Reading an antibody interface on a SnoaL-like protein, change by change

The target is a SnoaL-like protein from Gammaproteobacteria: MRIDQVEPQNEAQREQLRLVRHWEQTYNTDVGRLVRECYAPDAHLCFNSAEVRGHEQLLRVCEGVFGACPTRRMRVDHVHFSGVDTVILEAAILDLAQPEFYSPFCTILTVRDGRIATDRTYLEPTRWPGLAGAVAHVSPGGLGRKDP
The starting binder is an antibody Fv, heavy chain (H:) and light chain (L:), each numbered sequentially from its own first residue: VH: QVQLQQSDAELVKPGASVKISCKASGYNFTNSAIHWVKQKPEQGLEWIGYIVPDDDLTKYNEKFKGKATLTADKSSSTAYMQLNSLTSEDSAVYFCKMHKPLYWGQGTTLTVSS VL: DIVMTQSQKFMSTSLGNRVSVTCKASQNVYNNLAWFQQKPGQSPKTLIYSATTRFSGVPDRFTGSGSGTDFTLTINNVQSEDLAEYFCQQSQYGNPTFGGGTKLEIK

Backbone model:
Amino acid sequence: MRIDQVEPQNEAQREQLRLVRHWEQTYNTDVGRLVRECYAPDAHLCFNSAEVRGHEQLLRVCEGVFGACPTRRMRVDHVHFSGVDTVILEAAILDLAQPEFYSPFCTILTVRDGRIATDRTYLEPTRWPGLAGAVAHVSPGGLGRKDP
Amino acid sequence: QVQLQQSDAELVKPGASVKISCKASGYNFTNSAIHWVKQKPEQGLEWIGYIVPDDDLTKYNEKFKGKATLTADKSSSTAYMQLNSLTSEDSAVYFCKMHKPLYWGQGTTLTVSS
Amino acid sequence: DIVMTQSQKFMSTSLGNRVSVTCKASQNVYNNLAWFQQKPGQSPKTLIYSATTRFSGVPDRFTGSGSGTDFTLTINNVQSEDLAEYFCQQSQYGNPTFGGGTKLEIK
Repeated sequence: MRIDQVEPQNEAQREQLRLVRHWEQTYNTDVGRLVRECYAPDAHLCFNSAEVRGHEQLLRVCEGVFGACPTRRMRVDHVHFSGVDTVILEAAILDLAQPEFYSPFCTILTVRDGRIATDRTYLEPTRWPGLAGAVAHVSPGGLGRKDP
Repeated sequence: QVQLQQSDAELVKPGASVKISCKASGYNFTNSAIHWVKQKPEQGLEWIGYIVPDDDLTKYNEKFKGKATLTADKSSSTAYMQLNSLTSEDSAVYFCKMHKPLYWGQGTTLTVSS
Repeated sequence: DIVMTQSQKFMSTSLGNRVSVTCKASQNVYNNLAWFQQKPGQSPKTLIYSATTRFSGVPDRFTGSGSGTDFTLTINNVQSEDLAEYFCQQSQYGNPTFGGGTKLEIK
């Protein structure tokens, strides 16, 4: 269901949609706020097989990908609700410097106390500028160990 | 050929403001971020911030928040840095630098003198 | 902020020699390290990016090596025009930060 056409059916879905809109906005404007305001302090993230835990590691990953590509932007295209605490997003990484660049991804978020507790993101590794380098220091297996 | 042409040297009094320009040619201005760097003798280089001209996204070194304001004009392919409330500590050479490809402007010398 | 340390502020060498400029990061910056050359009275010029990749137009006598926390710029067959200050920069985490520089003198 397209994000601009989503009608939440209950209070949990309304809160989750608000969190998703804030997540998209802060990703594109201030990754410090993204990390502090959208993620639980003990959040567990996976980018394919690379694991990232907590605010410190996540902030370093975010700073790394924006450092590699300051013109990167993220757009949420579709939102799907599952159960009481799970939201599934179809989204993309875009690049303002390359209007034809399009890197779709899917992320499965669990939400606890208004914050993302888990974030499982499935993506195309060669079309996420800077991600492999950014995760290498926190997940020695990285994106590259499972891609050859 | 990619070139970053900066405005001429400035001599200003304490308390004034100055606006330094950085004009890009030979490359699409919106295809990169423009960084600003301060160089003082014997203190080396210090990153000020960047701007993405396409949507005006800025990021600042915390030390320069309130001191520096970054803007861009896509129609003239020009980035600007305004420095406010100048003191002698702001006397330096200021560079713009393209994020990719990694070309530097020629520098703008700012002298703040009473 | 990540501190970039160039332990030798000055170096002297002779024409034709090999010289190595070192740079140490206070934490792992992987390969996100650049080397710049600044000749007296001039703006910086990019020599190396991604730790080992020469920028367009840079002579092959300039080589970058290292990863993680320890990086080296090697200048082979030093020429008179290599009289300059050399500095490293990381852009992996937080604010981009620069080394303090190494001034190369040629006797």
Every structure and every binding effect described here was computed, and none was measured.

The first design carried L:Tyr30→Met, in the first light-chain loop. Predicted binding was about unchanged, so the working design stayed as it was. Tyr30 had lain against the target's Ala136 and His137, with its side chain hydrogen-bonded to the backbone of both. Met30 gave that up and rested on the target's Gly133 instead. A flexible, nonpolar side chain probably suits this small, nonpolar surface well enough to offset the lost hydrogen bonds.

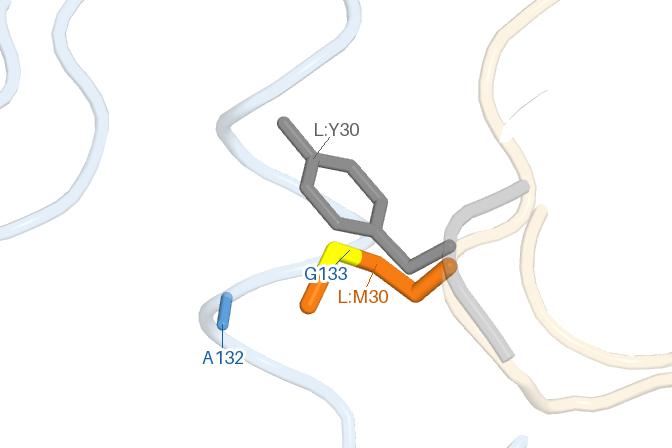
L:Tyr30→Met near the target's Ala132 and Gly133, with the old side chain in gray, the new one in orange and the target's residues in blue. Only one of the repeated predictions is pictured each time, with dashes for its possible hydrogen bonds; a bond that most other predictions lack is treated as absent in the text.

Next came H:Asn31→Val + H:Val52→Gln + L:Gln92→Ile. Predicted binding was sharply reduced, the model found no reliable placement for the antibody, and the changes were dropped. Before them, Asn31 had touched the target's Ala97, Val52 had sat against Pro70 and Thr71, and Gln92 had only grazed the stretch around Glu63, Gly64, Gly133 and Ala134. Replacing greasy Val52 with a polar side chain against a proline is a plausible cost, but the three changes cannot be separated.

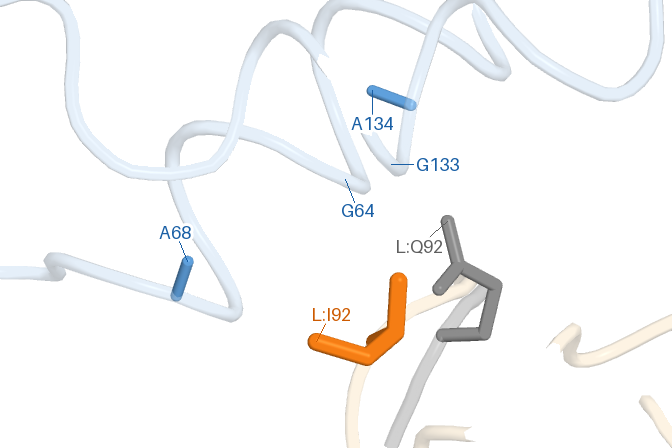
L:Gln92→Ile beside the target's Gly64, Ala68, Gly133 and Ala134.

L:Tyr93→Lys, in the third light-chain loop, was tried alone. It is expected to hurt badly, and the working design was kept. Tyr93 had packed against the target's Arg60 and His137 and hydrogen-bonded to His137. With lysine there, no dependable pose emerged. Lysine loses the aromatic ring and brings a positive charge close to Arg60, which likely repels it. Since nothing else changed, the loss belongs to this position.

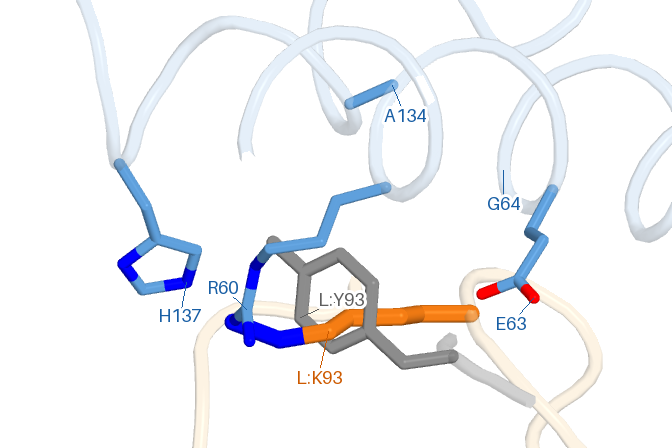
L:Tyr93→Lys beside the target's Arg60, Glu63, Gly64, Ala134 and His137.

The following design joined H:Asp56→Gly + H:Leu57→Ile, neighbors in the second heavy-chain loop. Predicted binding was improved, and both changes were carried forward. Neither residue 56 had a steady partner on the target. Leu57 had rested on the target's Thr29 and Arg73, whereas Ile57 kept only Thr29. The contacts therefore do not explain the gain, and the pair has to share the credit.

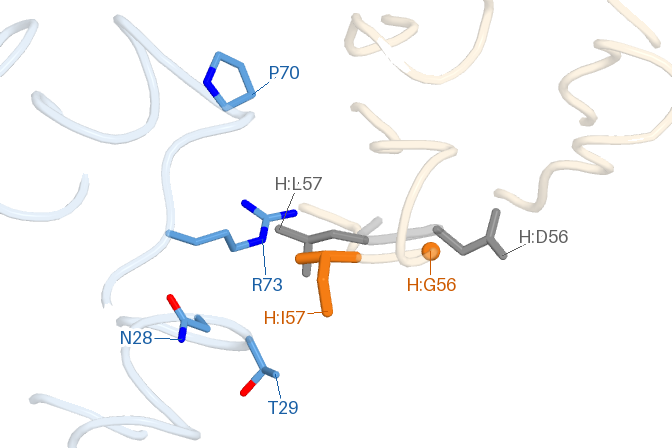
H:Leu57→Ile and H:Asp56→Gly near the target's Asn28, Thr29, Pro70 and Arg73.

H:Tyr50→Phe + H:Asp54→Ala altered the same loop. Predicted binding was about unchanged, and neither change was kept. Phe50 stayed against the target's Pro70 and added Phe66, while Ala54 still touched Leu96, which H:Asp55 now reached as well. On the light chain, Gln27 and Tyr93 lost contacts with His137. The tyrosine's hydroxyl appears dispensable at position 50, presumably because the ring supplies the contact with nonpolar Pro70.

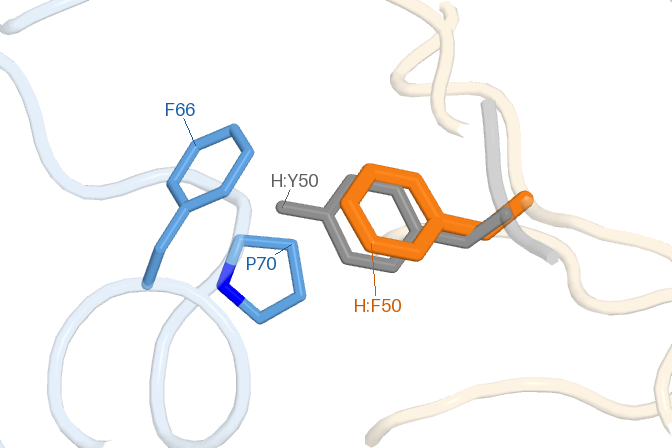
H:Tyr50→Phe beside the target's Phe66 and Pro70.

H:Ser32→Val + H:His99→Asn + L:Tyr30→Phe spanned three loops. Predicted binding fell steeply, with no trustworthy pose, and the working design stood. Ser32 had merely brushed the target's Thr71, and Tyr30 had rested on Gly133 and Ala136. His99 had done more: its side chain hydrogen-bonded to the backbone of Ala68 while lying against Pro70. Asparagine is polar too, but it lacks the ring, which may matter against proline. The blame still cannot be assigned to one change.

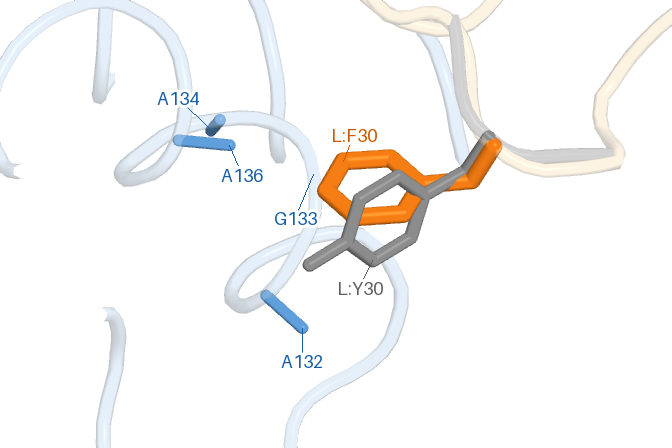
L:Tyr30→Phe near the target's Ala132, Gly133, Ala134 and Ala136.

The next pair was H:His35→Trp + L:Tyr93→Ala. It is expected to hurt severely, and it was set aside. His35 had scarcely met the target's Pro70, but Tyr93 had packed on Arg60 and His137 and hydrogen-bonded to both. Alanine can do none of this with its side chain, a likely source of trouble that agrees with the earlier lysine result. The bulky tryptophan may also have contributed, and the model offered no confident arrangement to settle the matter.

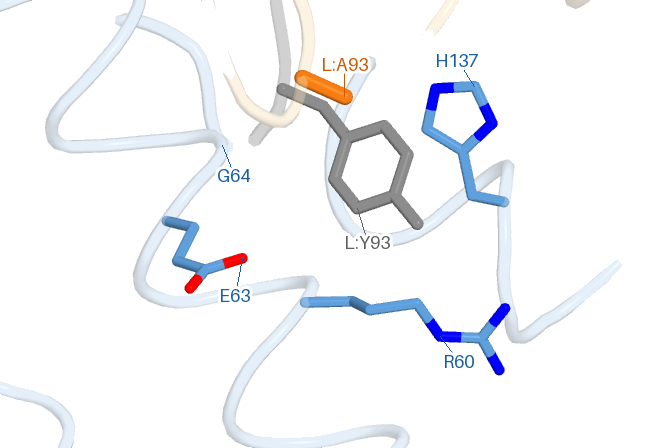
L:Tyr93→Ala beside the target's Arg60, Glu63, Gly64 and His137.

H:Lys59→Asn + H:His99→Ile followed. Predicted binding was greatly reduced, and the earlier residues were retained. Lys59 had little contact, just grazing the target's Glu63. His99 again had its hydrogen bond to the backbone of Ala68 and its contact with Pro70. Isoleucine could still be greasy against the proline, but its side chain cannot hydrogen-bond, which probably counted against it. The paired change at 59 leaves that unproven, and no credible pose remained to inspect.

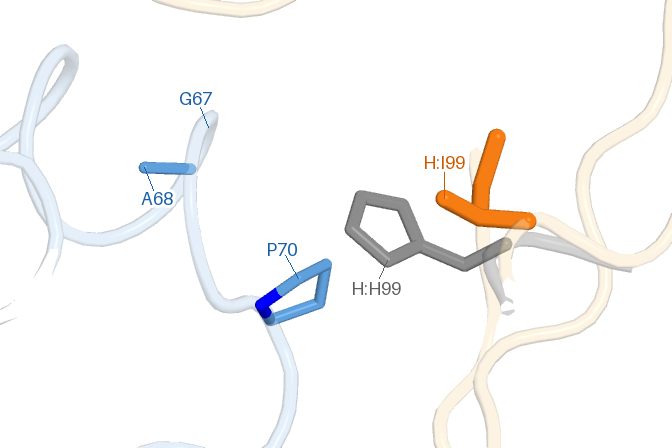
H:His99→Ile beside the target's Gly67, Ala68 and Pro70.

H:Ile57→Arg + H:His99→Arg put two arginines into the heavy chain. Predicted binding dropped drastically, without a settled pose, and the working design was unchanged. Ile57 had rested on the target's Thr29, and His99 had kept its contacts with Ala68 and Pro70. A new positive charge at 57 would lie near the target's Arg73, so repulsion is a reasonable suspicion. Whether that or the loss of His99 weighed more is unknown.

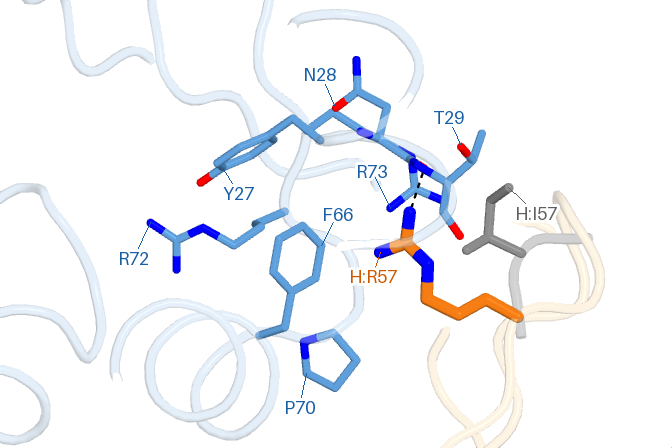
H:Ile57→Arg near the target's Tyr27, Asn28, Thr29, Phe66, Pro70, Arg72 and Arg73.

H:Ala33→Leu + H:His35→Val changed the first heavy-chain loop. This is expected to hurt strongly, and neither change went forward. Ala33 had sat directly against the target's Pro70, with His35 barely in reach of the same residue. Leucine is much larger than alanine, so crowding at a close contact is the simplest guess. The model gave no firm pose to confirm it, and the change at 35 may have played a part.

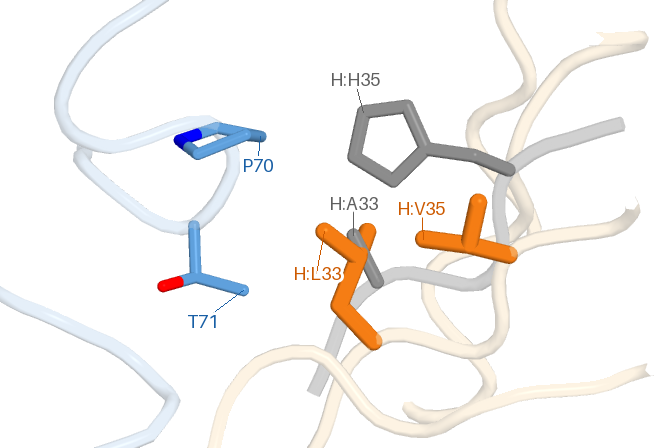
H:Ala33→Leu and H:His35→Val near the target's Pro70 and Thr71.

H:Ser32→Asp was tested by itself. Predicted binding was essentially unchanged, and serine was kept. Both side chains only skimmed the target's Thr71, so a residue this marginal to the interface would be expected to matter little. Elsewhere, L:Gln27 exchanged its contacts with His137 for a hydrogen bond to Arg60, with no clear net effect.

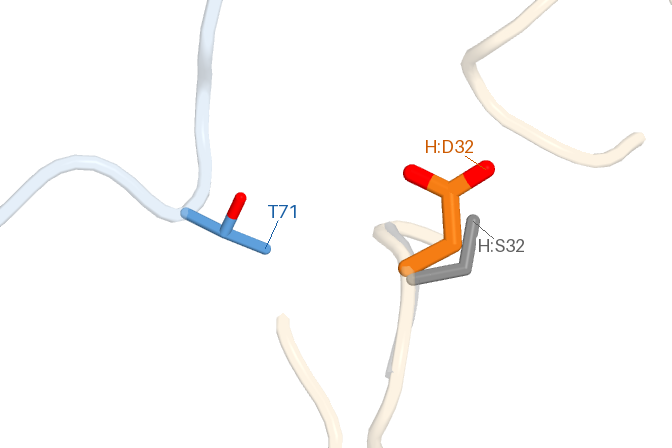
H:Ser32→Asp beside the target's Thr71.

L:Gln92→Thr was another single change, in the third light-chain loop. Predicted binding was improved, and Thr92 joined the working design. Yet the contacts grew fewer: Gln92 had rested on the target's Gly133, while Thr92 lightly met Gly64, and L:Gln27 lost its hydrogen bond and packing with His137. Nothing in the contact pattern accounts for the gain.

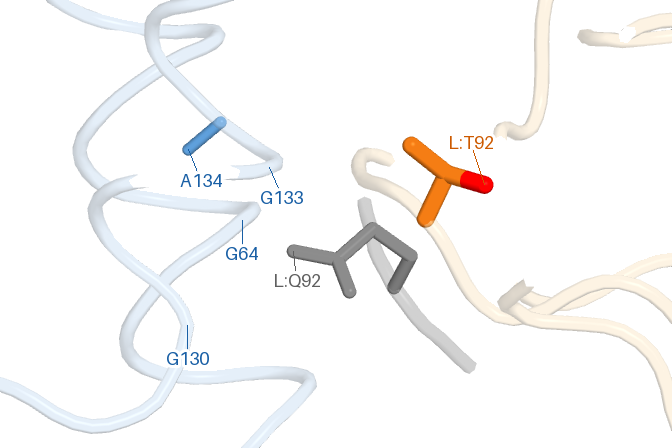
L:Gln92→Thr near the target's Gly64, Gly130, Gly133 and Ala134.

H:Asn31→Thr + H:Ala33→Ile returned to the first heavy-chain loop. Predicted binding was heavily reduced, and the working design held. Asn31 had touched the target's Ala97 and Ala33 had lain on Pro70; afterward no pose could be trusted. Isoleucine, like leucine before it, is far bulkier than alanine, so crowding against Pro70 is again the likeliest reading, although the change at 31 came with it.

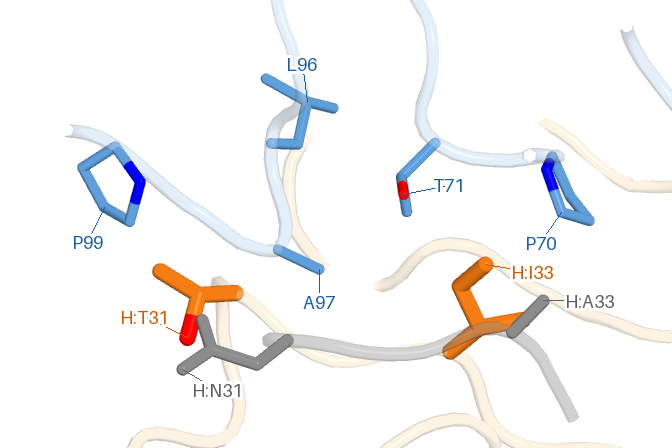
H:Ala33→Ile and H:Asn31→Thr near the target's Pro70, Thr71, Leu96, Ala97 and Pro99.

H:Pro53→Thr + L:Asn28→Thr + L:Thr92→Gln came next, the last of these restoring the starting residue. The set is expected to help, and all three changes were adopted. Position 53 had no steady target contact before or after. Thr28 newly packed on the target's His137, and Gln92 regained Gly133. Also gained were H:Asp55 against Leu96, L:Tyr30 against Ala132, and a hydrogen bond from the L:Tyr93 side chain to the backbone of Gly133. The added contacts may underlie the gain, but no one change can claim it.

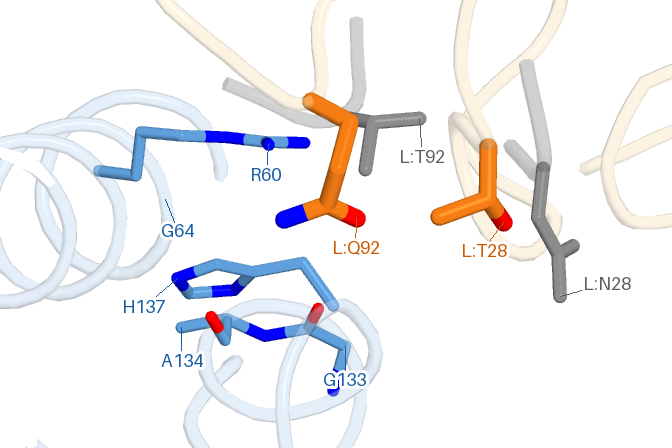
L:Thr92→Gln and L:Asn28→Thr near the target's Arg60, Gly64, Gly133, Ala134 and His137.

The last design combined H:Asp54→Phe + L:Tyr30→Arg + L:Ser91→Phe. Predicted binding was sharply reduced, and all three were rejected. The antibody shifted on the target, and none of the new side chains kept a steady contact. Asp54 had touched Leu96, Tyr30 had rested on Ala132, Gly133 and Ala136, and Ser91 had just met Gly67. A charged arginine suits that small, nonpolar patch poorly, which may be part of the cause, as may the two bulky phenylalanines.

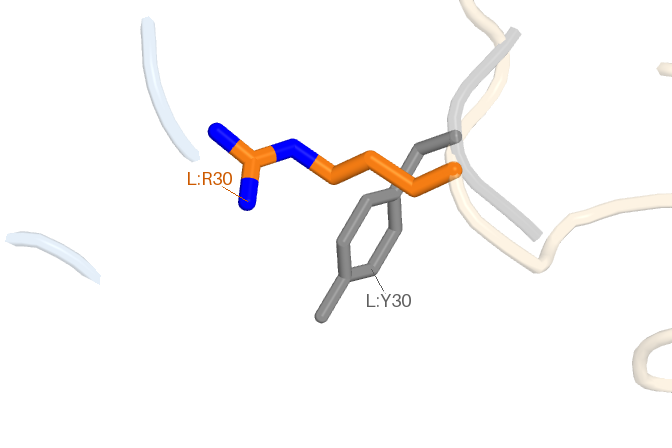
L:Tyr30→Arg, with no target residue close enough to be drawn.

The best design overall is therefore the one with H:Pro53→Thr, H:Asp56→Gly, H:Leu57→Ile and L:Asn28→Thr relative to the start, and its predicted binding is far better than the starting antibody's: VH: QVQLQQSDAELVKPGASVKISCKASGYNFTNSAIHWVKQKPEQGLEWIGYIVTDDGITKYNEKFKGKATLTADKSSSTAYMQLNSLTSEDSAVYFCKMHKPLYWGQGTTLTVSS VL: DIVMTQSQKFMSTSLGNRVSVTCKASQTVYNNLAWFQQKPGQSPKTLIYSATTRFSGVPDRFTGSGSGTDFTLTINNVQSEDLAEYFCQQSQYGNPTFGGGTKLEIK

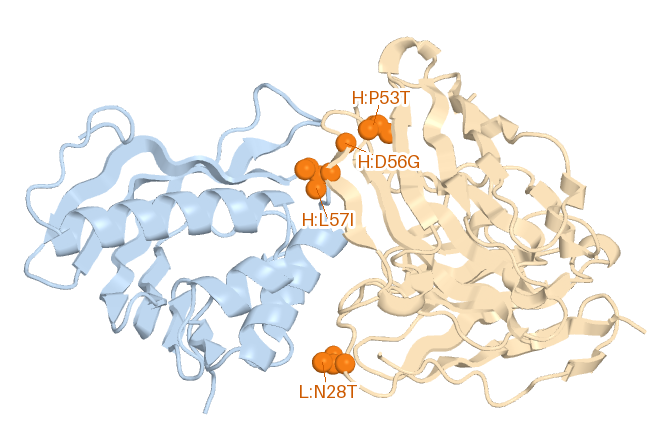
The whole final complex, with the target in pale blue, the binder in pale orange and the side chains that differ from the start as orange spheres.

For this target, the predictions favor an interface centered on the target's Pro70 on the heavy-chain side and on Arg60 and His137 on the light-chain side. The firmest lesson is L:Tyr93: lysine alone was predicted to be ruinous, and alanine failed in company, so keep the aromatic, hydrogen-bonding tyrosine and avoid positive charge beside Arg60. H:His99 did poorly as asparagine, isoleucine or arginine, always alongside other changes, so a side chain that both hydrogen-bonds to the target's backbone and rests on Pro70 looks wise. H:Ala33 seems to need to stay small, though leucine and isoleucine were each tested with a partner.

Position H:50 wants an aromatic ring, and phenylalanine appeared to serve as well as tyrosine. H:Val52 is best left nonpolar, on weaker evidence. At H:57, isoleucine is favored and arginine is suspect near the target's Arg73. H:Asp55 forms a salt bridge with that arginine and was never varied, so keeping its negative charge is sensible but untested. L:Tyr30 tolerated methionine, while phenylalanine and arginine appeared only in failed combinations; charge is the thing to avoid there. At L:92, both threonine and glutamine featured in improved designs, so that choice remains open. H:Ser32 accepts aspartate and offers little leverage.